A nanobody against the DUF4325 domain-containing protein from Methanosarcinales, reviewed substitution by substitution

The target is a DUF4325 domain-containing protein from Methanosarcinales, and the binder is a nanobody. Both chains are numbered sequentially as shown, not by an antibody scheme.

Target sequence: MNTLNEKVIRAIRIADHVFRHLAFRESADDLFSYISSLEESDVIIDFSGVESITRSFAHQYLKNKDMSKKRIIERNIPSNVIQMFELVKKQKSERVRIDAEPIEVVDVVCSF

Starting nanobody: EVQLVESGGGLVQAGGSLRLSCVASGIISSSYTMAWYRQPPGNERDWVATIAGGYTQYADSVKGRFTVSRDNAKNTLYLQMNSLEPEDTATYYCWDLRRAIWGQGTLVTVSS

Computed backbone of the complex, before any changes:
Amino acid sequence: MNTLNEKVIRAIRIADHVFRHLAFRESADDLFSYISSLEESDVIIDFSGVESITRSFAHQYLKNKDMSKKRIIERNIPSNVIQMFELVKKQKSERVRIDAEPIEVVDVVCSF
Amino acid sequence: EVQLVESGGGLVQAGGSLRLSCVASGIISSSYTMAWYRQPPGNERDWVATIAGGYTQYADSVKGRFTVSRDNAKNTLYLQMNSLEPEDTATYYCWDLRRAIWGQGTLVTVSS
């Protein structure tokens, strides 16, 4: 018998708990401190009402999400927030790639 | 255990002013996200204002009339309410996001 839906899911409307303008990175820490205190294993973060986001908040949010033991499900993400998340993910991926290829790049340069 | 206690509510004439206080029994950092909410009689709780790290945001219905502020030395959050309207009648609650705690509320009644 499957009873997981009611026990595992909490919905959080971020505009009701944090800000409509997601500017202050410490608010991302506050949000995930709250999330970690919840009994539910799955948390829906509803972005309805969010108007803007800074790179600073987006970076901290994504870092905290990656470190969270909860399953984070995001809903109603405005296009400007999606674009910021993708920008931060791309920059993180490019930094990791640069670190992962130092020998190959150096060998090519040193060779000729 | 940290507790939040609101005070300063009461009966006031339309056009009047009130200042609400929320005293925390523990330290509230200047970086912590704290907010004021209100619950009009027979209605759901509505967000009013949020403060974190010197940043403030307001619901459209109160912008320009209400001011949230914090005195960290006194562990106190304030809501200055000016130009009060009958629609501002509600129980006002203080919220500490990081600790996931509410105060008990203070009733504001605005008469026409």

Every structure and effect described here is what a structure prediction model expects, not a measurement, and real binding may differ.

The first step is a substitution in the second CDR loop of the nanobody, glycine 53 to threonine. In the starting design, which serves as the first reference, Gly53 only grazes the target's Phe24. The substitution is predicted to be deleterious, and the reference stays as it is. The model does not settle on a reliable placement for the variant, so there are no new contacts to read. A plausible reason is that threonine brings a branched side chain to a spot where glycine has none.

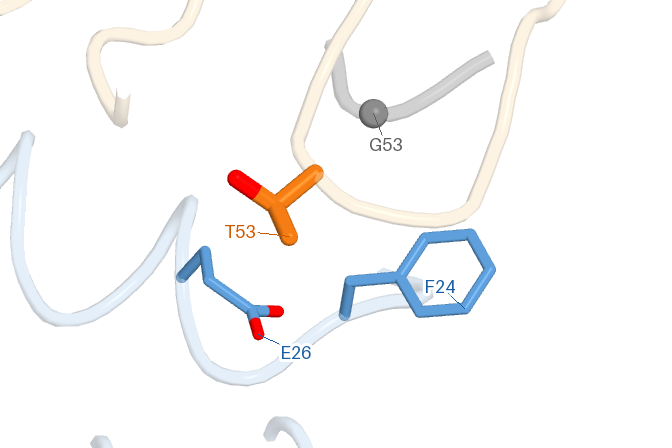
Glycine 53 to threonine, with the old side chain in gray, the new one in orange and the target's Phe24 and Glu26 in blue. Throughout, dashed lines are the polar contacts of just the one model drawn; the description keeps to bonds found in a majority of the models.

Next comes alanine 52 to tryptophan, one residue earlier in the same loop. Ala52 rests its small methyl group against the target's Phe24. Predicted affinity is lower with tryptophan, so alanine is kept. Again the modelled complex is too uncertain to show what the new side chain touches. Two aromatic rings can stack well in principle, but tryptophan is far bulkier than alanine, and the likely problem is a lack of room for it.

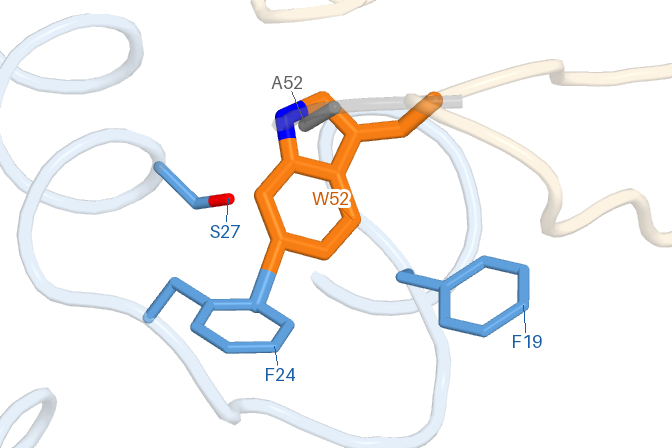
Alanine 52 to tryptophan, shown with the target's Phe19, Phe24 and Ser27.

The third step moves to the first CDR loop, with threonine 33 to tyrosine. Thr33 is well occupied: its side chain hydrogen-bonds to Ser27 and Asp30 of the target, its backbone makes a further hydrogen bond to Asp30, and it lies against Asp30 as well. Replacing it is predicted to be deleterious, and threonine remains in the reference. No dependable arrangement emerges for the variant. Tyrosine also has a hydroxyl group, but carries it on a large ring, which probably cannot take the place of a compact side chain here.

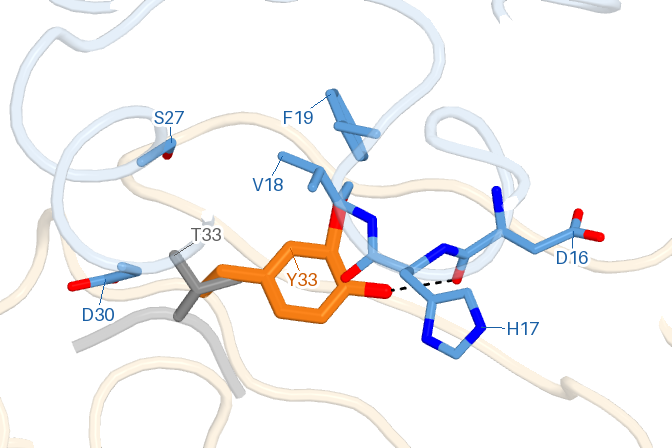
Threonine 33 to tyrosine, shown with the target's Asp16, His17, Val18, Phe19, Ser27 and Asp30.

In the third CDR loop, the next substitution is alanine 100 to proline. Ala100 sits against the ring of the target's Tyr34. With proline, the predicted affinity is lower, and the reference is unchanged. The model gives no trustworthy position from which to list contacts. Proline is only modestly larger than alanine, but it restricts the backbone, and that stiffness may not suit the shape this loop needs.

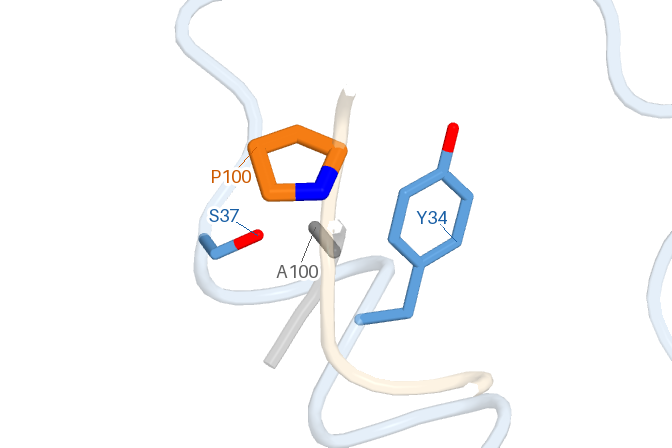
Alanine 100 to proline, shown with the target's Tyr34 and Ser37.

The fifth step makes two substitutions together: tyrosine 32 to arginine in the first CDR loop, and leucine 97 to valine in the third. Before the change, Tyr32 has only marginal contact with the target's Asp30, while Leu97 lies against Asp30 and Tyr34. The pair is predicted to be strongly beneficial, and both substitutions are carried forward into a new reference. The nanobody settles somewhat differently on the target. Val97 still lies against Asp30, and its backbone now hydrogen-bonds to His17. Trp95 gains a side-chain hydrogen bond to the backbone of His17, Trp47 meets Phe19, and Arg98 reaches Ser33, while Gln57 gives up its hydrogen bond to the backbone of Arg20. Arg32 itself still has little contact with Asp30. The smaller valine may allow the closer fit around His17, but because the two changes arrive together, this step cannot say which one matters.

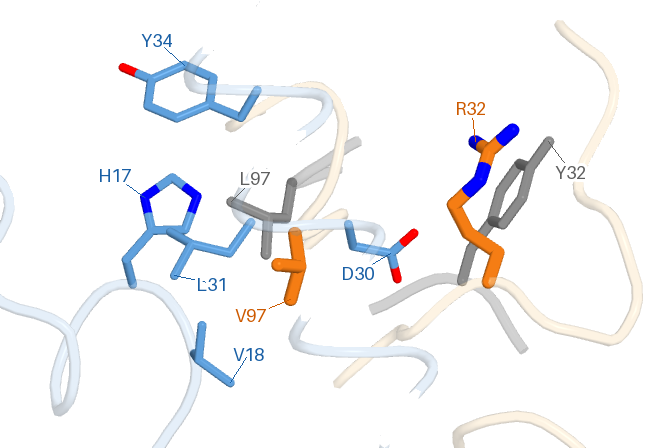
Leucine 97 to valine and tyrosine 32 to arginine, shown with the target's His17, Val18, Asp30, Leu31 and Tyr34.

Position 97 is then changed alone, valine 97 to histidine. The valine it replaces contributes the backbone hydrogen bond to His17 and the contact with Asp30. This substitution is predicted to be strongly deleterious, so valine stays. The variant has no reliably modelled interface. Histidine is larger and more polar than valine, and a site that holds a compact, greasy side chain is likely to accept it poorly.

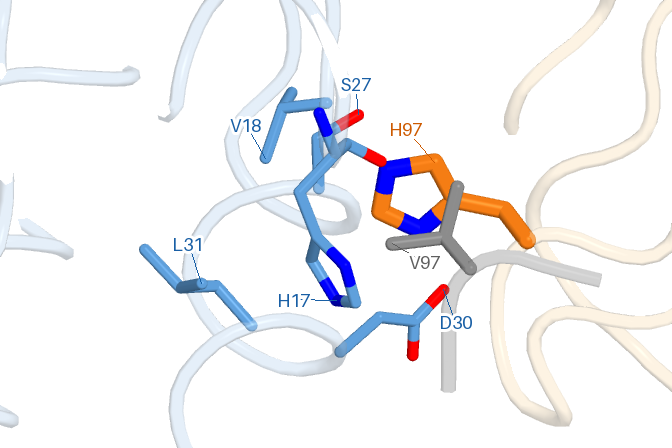
Valine 97 to histidine, shown with the target's His17, Val18, Ser27, Asp30 and Leu31.

Two residues earlier in the loop, the next step is tryptophan 95 to glutamate. Trp95 lies across the target's His17 and hydrogen-bonds to that residue's backbone through its side chain. Predicted affinity is much lower after the change, and tryptophan is retained. What glutamate would touch cannot be said with any confidence. The substitution removes a broad aromatic surface and puts a negative charge in its place, which probably costs the packing against His17.

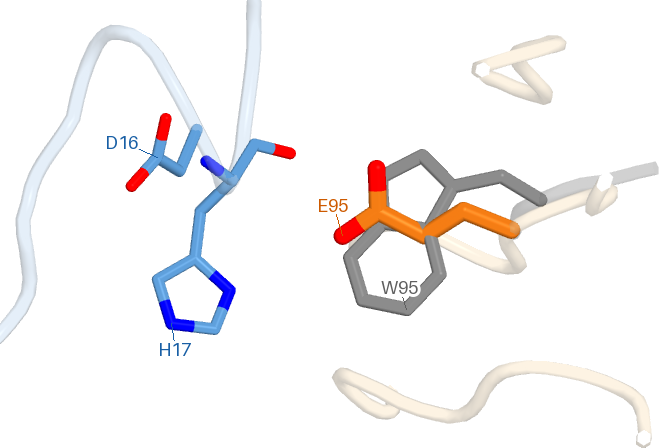
Tryptophan 95 to glutamate, shown with the target's Asp16 and His17.

Back in the second CDR loop, tyrosine 55 is replaced by asparagine. Tyr55 lies against the target's Phe24. The substitution is predicted to be beneficial, and asparagine 55 joins the reference. The listed contact is the same as before, since Asn55 also lies against Phe24. The contacts therefore do not explain the gain; they show only that a smaller, polar side chain can hold this place as well as an aromatic one.

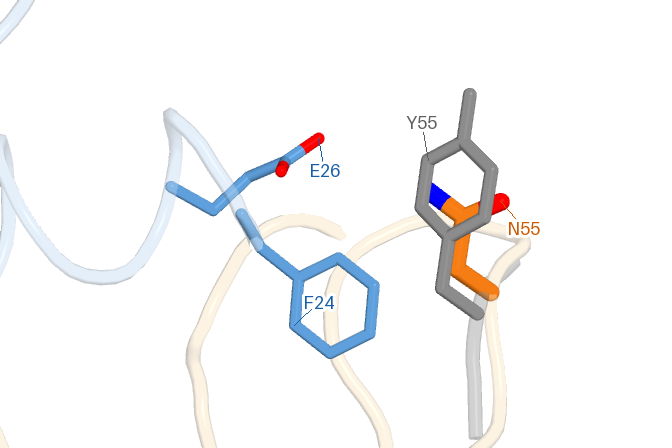
Tyrosine 55 to asparagine, shown with the target's Phe24 and Glu26.

The ninth step again changes two positions at once, arginine 32 to tyrosine and valine 97 to leucine, which restores the starting residues at both while keeping Asn55. In the reference, Arg32 makes slight contact with Asp30, and Val97 has its backbone hydrogen bond to His17 and its contact with Asp30. The double change is predicted to be strongly deleterious, and neither part is kept. On paper the new interface looks richer: Tyr32 lies against Glu26 with a backbone hydrogen bond to Asp30, Leu97 keeps the backbone bond to His17 and touches His17, Val18, Ser27 and Asp30, and Thr50 meets Phe19. The one listed loss is the hydrogen bond from the side chain of Thr33 to the backbone of Ser27. A count of contacts would mislead here, and nothing in them clearly accounts for so large a drop. The result does agree with the earlier paired step, without separating the two positions.

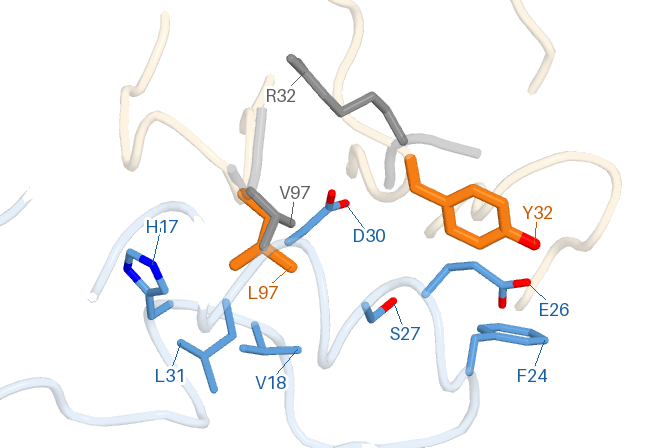
Valine 97 to leucine and arginine 32 to tyrosine, shown with the target's His17, Val18, Phe24, Glu26, Ser27, Asp30 and Leu31.

Another pair follows: glycine 53 to leucine and valine 97 to proline. Gly53 now sits at the edge of the target's Glu26, and Val97 has the same two contacts as before. Together the substitutions are predicted to be strongly deleterious, and the reference keeps glycine and valine. Pro97 retains both of the contacts valine had, and Leu53 lies against Glu26, as do Thr33 and Ala52. Thr33, however, loses its side-chain hydrogen bonds to Ser27. Losing those polar contacts may be part of the cost, though the step does not show which substitution causes it.

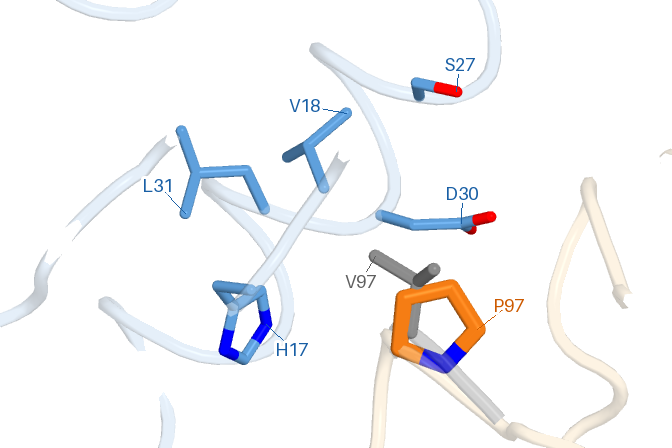
Valine 97 to proline, shown with the target's His17, Val18, Ser27, Asp30 and Leu31.

Valine 97 to alanine comes next, on its own. The valine still bonds to His17 through its backbone and rests against Asp30. Predicted affinity is much lower with alanine, and valine remains. Ala97 keeps the backbone hydrogen bond but no longer reaches Asp30, although Thr33 now lies against that residue. Since the backbone bond survives, the likely loss is the bulk of the valine side chain.

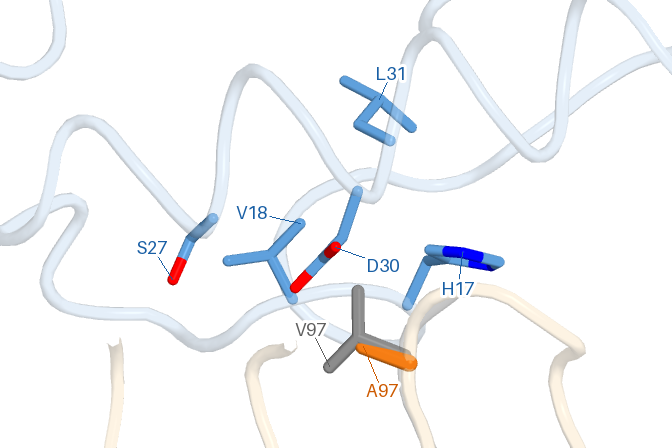
Valine 97 to alanine, shown with the target's His17, Val18, Ser27, Asp30 and Leu31.

The neighboring residue is the subject of step twelve, arginine 98 to phenylalanine. Arg98 forms a salt bridge with the target's Asp30 and also lies against Asp30 and Ser33. The substitution is predicted to be strongly deleterious, so arginine is kept. Phe98 gathers contacts with Phe19, Asp30, Leu31 and Tyr34, and Arg99 forms a salt bridge with Asp30 in its turn. Thr50 also meets Phe19, and Asn55 hydrogen-bonds to Glu26. Against this, Trp95 loses its hydrogen bond to the backbone of His17, and Thr33 loses both its bond to the backbone of Ser27 and its packing there. The likeliest reading is that an uncharged ring is a poor exchange for a positive charge beside an aspartate, even with Arg99 partly compensating.

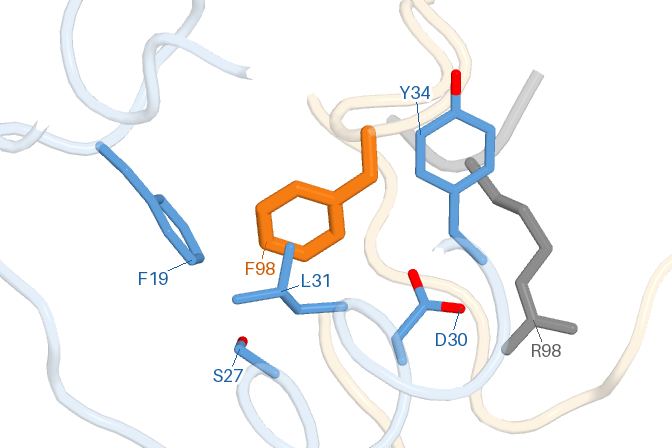
Arginine 98 to phenylalanine, with the old binder laid onto the new pose and the target's Phe19, Ser27, Asp30, Leu31 and Tyr34 drawn.

Position 33 returns with threonine 33 to histidine. In the reference, the side chain of Thr33 hydrogen-bonds to Ser27, to that residue's backbone and to Asp30; it also packs against Ser27, and its backbone bonds to Asp30. Histidine is predicted to be beneficial and is carried forward. His33 keeps a side-chain hydrogen bond to Ser27 and the backbone bond to Asp30, gives up the other two hydrogen bonds, and lies against both Val18 and Ser27. A ring larger than threonine but smaller than tyrosine can probably add this contact with Val18 while still bonding to Ser27.

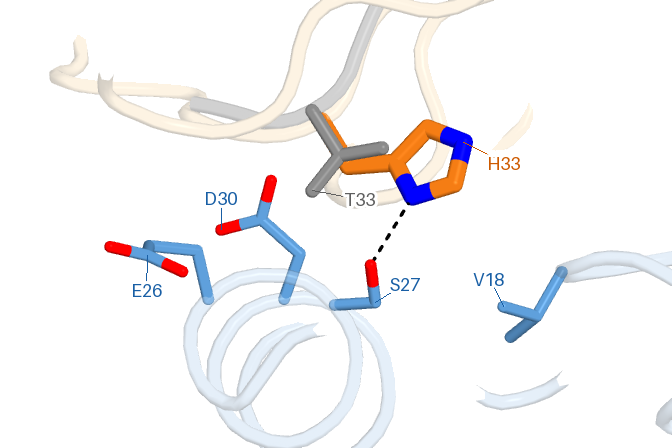
Threonine 33 to histidine, shown with the target's Val18, Glu26, Ser27 and Asp30.

At the far end of the third CDR loop, alanine 100 is changed to isoleucine. Ala100 still sits against the target's Tyr34. The change is predicted to be strongly deleterious, and alanine stays. The prediction is too unsure of the complex to show any replacement contacts. Isoleucine is greasy enough to suit a tyrosine ring, so its extra bulk is the more likely fault.

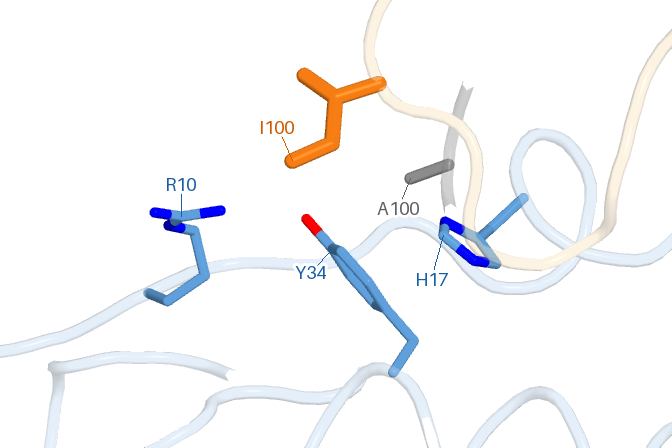
Alanine 100 to isoleucine, with the variant laid onto the earlier design's pose and the target's Arg10, His17 and Tyr34 drawn.

Step fifteen is valine 97 to tyrosine. With His33 in place, Val97 touches Val18 as well as Asp30, and keeps its backbone hydrogen bond to His17. Predicted affinity is much lower for the tyrosine variant, which is set aside. No interface can be read with confidence. Tyrosine is much larger than valine, and the space beside Val18 and Asp30 is probably too small for it.

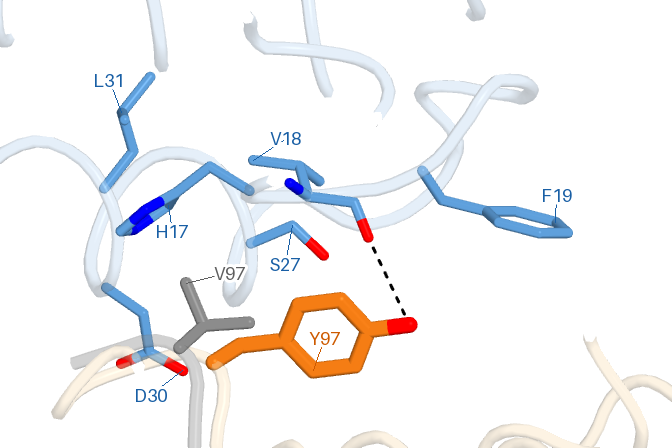
Valine 97 to tyrosine, shown with the target's His17, Val18, Phe19, Ser27, Asp30 and Leu31.

Alanine 52 to leucine follows in the second CDR loop, where the alanine lies against Phe24. This too is predicted to be strongly deleterious, and alanine is kept. Leu52 holds on to Phe24, but His33 no longer packs against Ser27, and Val97 no longer touches Val18. The larger side chain probably disturbs the fit of its neighbors more than it helps locally.

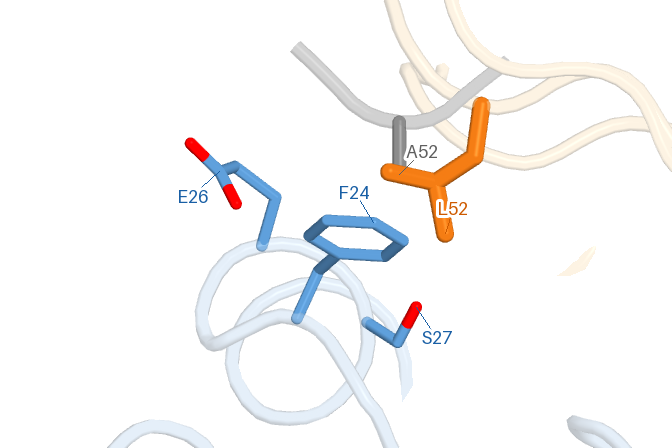
Alanine 52 to leucine, shown with the target's Phe24, Glu26 and Ser27.

Step seventeen is arginine 32 to serine. By now Arg32 lies against the target's Glu26, and its backbone hydrogen-bonds to Asp30. The substitution is predicted to be about neutral, and the reference keeps arginine. Ser32 makes only slight contact with Asp30. Losing a positive charge near Glu26 and Asp30 might be expected to cost something, so the contacts do not explain why so little changes.

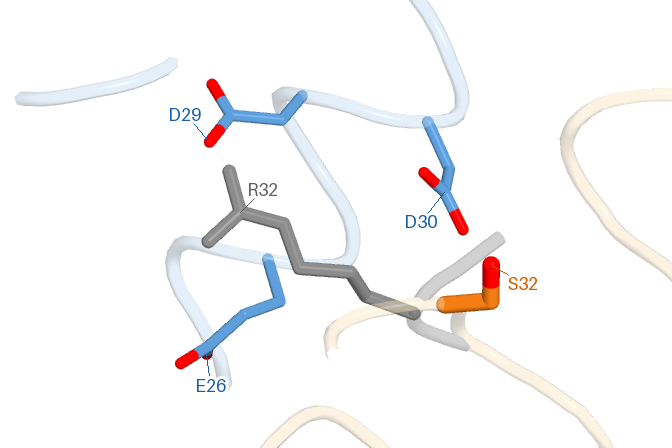
Arginine 32 to serine, shown with the target's Glu26, Asp29 and Asp30.

The best design overall is therefore the reference that has stood since histidine 33 was adopted. It differs from the starting nanobody by arginine 32, histidine 33, asparagine 55 and valine 97, and its predicted affinity is much higher.

Best design: EVQLVESGGGLVQAGGSLRLSCVASGIISSSRHMAWYRQPPGNERDWVATIAGGNTQYADSVKGRFTVSRDNAKNTLYLQMNSLEPEDTATYYCWDVRRAIWGQGTLVTVSS

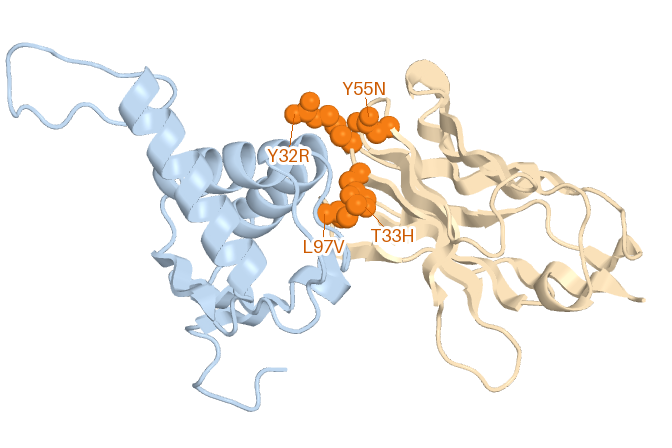
The whole final complex, with the target in pale blue, the binder in pale orange and the side chains that differ from the start as orange spheres.

For this target, the predictions favor a binder whose third CDR loop carries much of the interface. Position 97 wants a compact, greasy side chain: valine is preferred to alanine, histidine and tyrosine when each is tried alone, and leucine and proline also fare badly, though only alongside other changes. Position 95 favors a broad aromatic residue against His17, and a negative charge there is best avoided. Position 98 favors a positive charge near Asp30, and position 100 a small residue against Tyr34, since both proline and isoleucine do worse than alanine.

In the other loops, position 33 does best with a mid-sized polar ring that can bond to Ser27 and reach Val18; tyrosine, tested only in the starting design, looks too large. Position 52 should stay small against Phe24, as both leucine and tryptophan are unfavorable. Asparagine suits position 55, for reasons the contacts leave open. Glycine is the safer choice at 53, although leucine was never tested there alone. Position 32 appears tolerant, with arginine and serine nearly equal, so the benefit of the early pair may owe more to valine 97 than to arginine 32, though no step proves it. Above all, more contacts do not reliably mean stronger predicted binding here: several variants gain them and still fall well behind.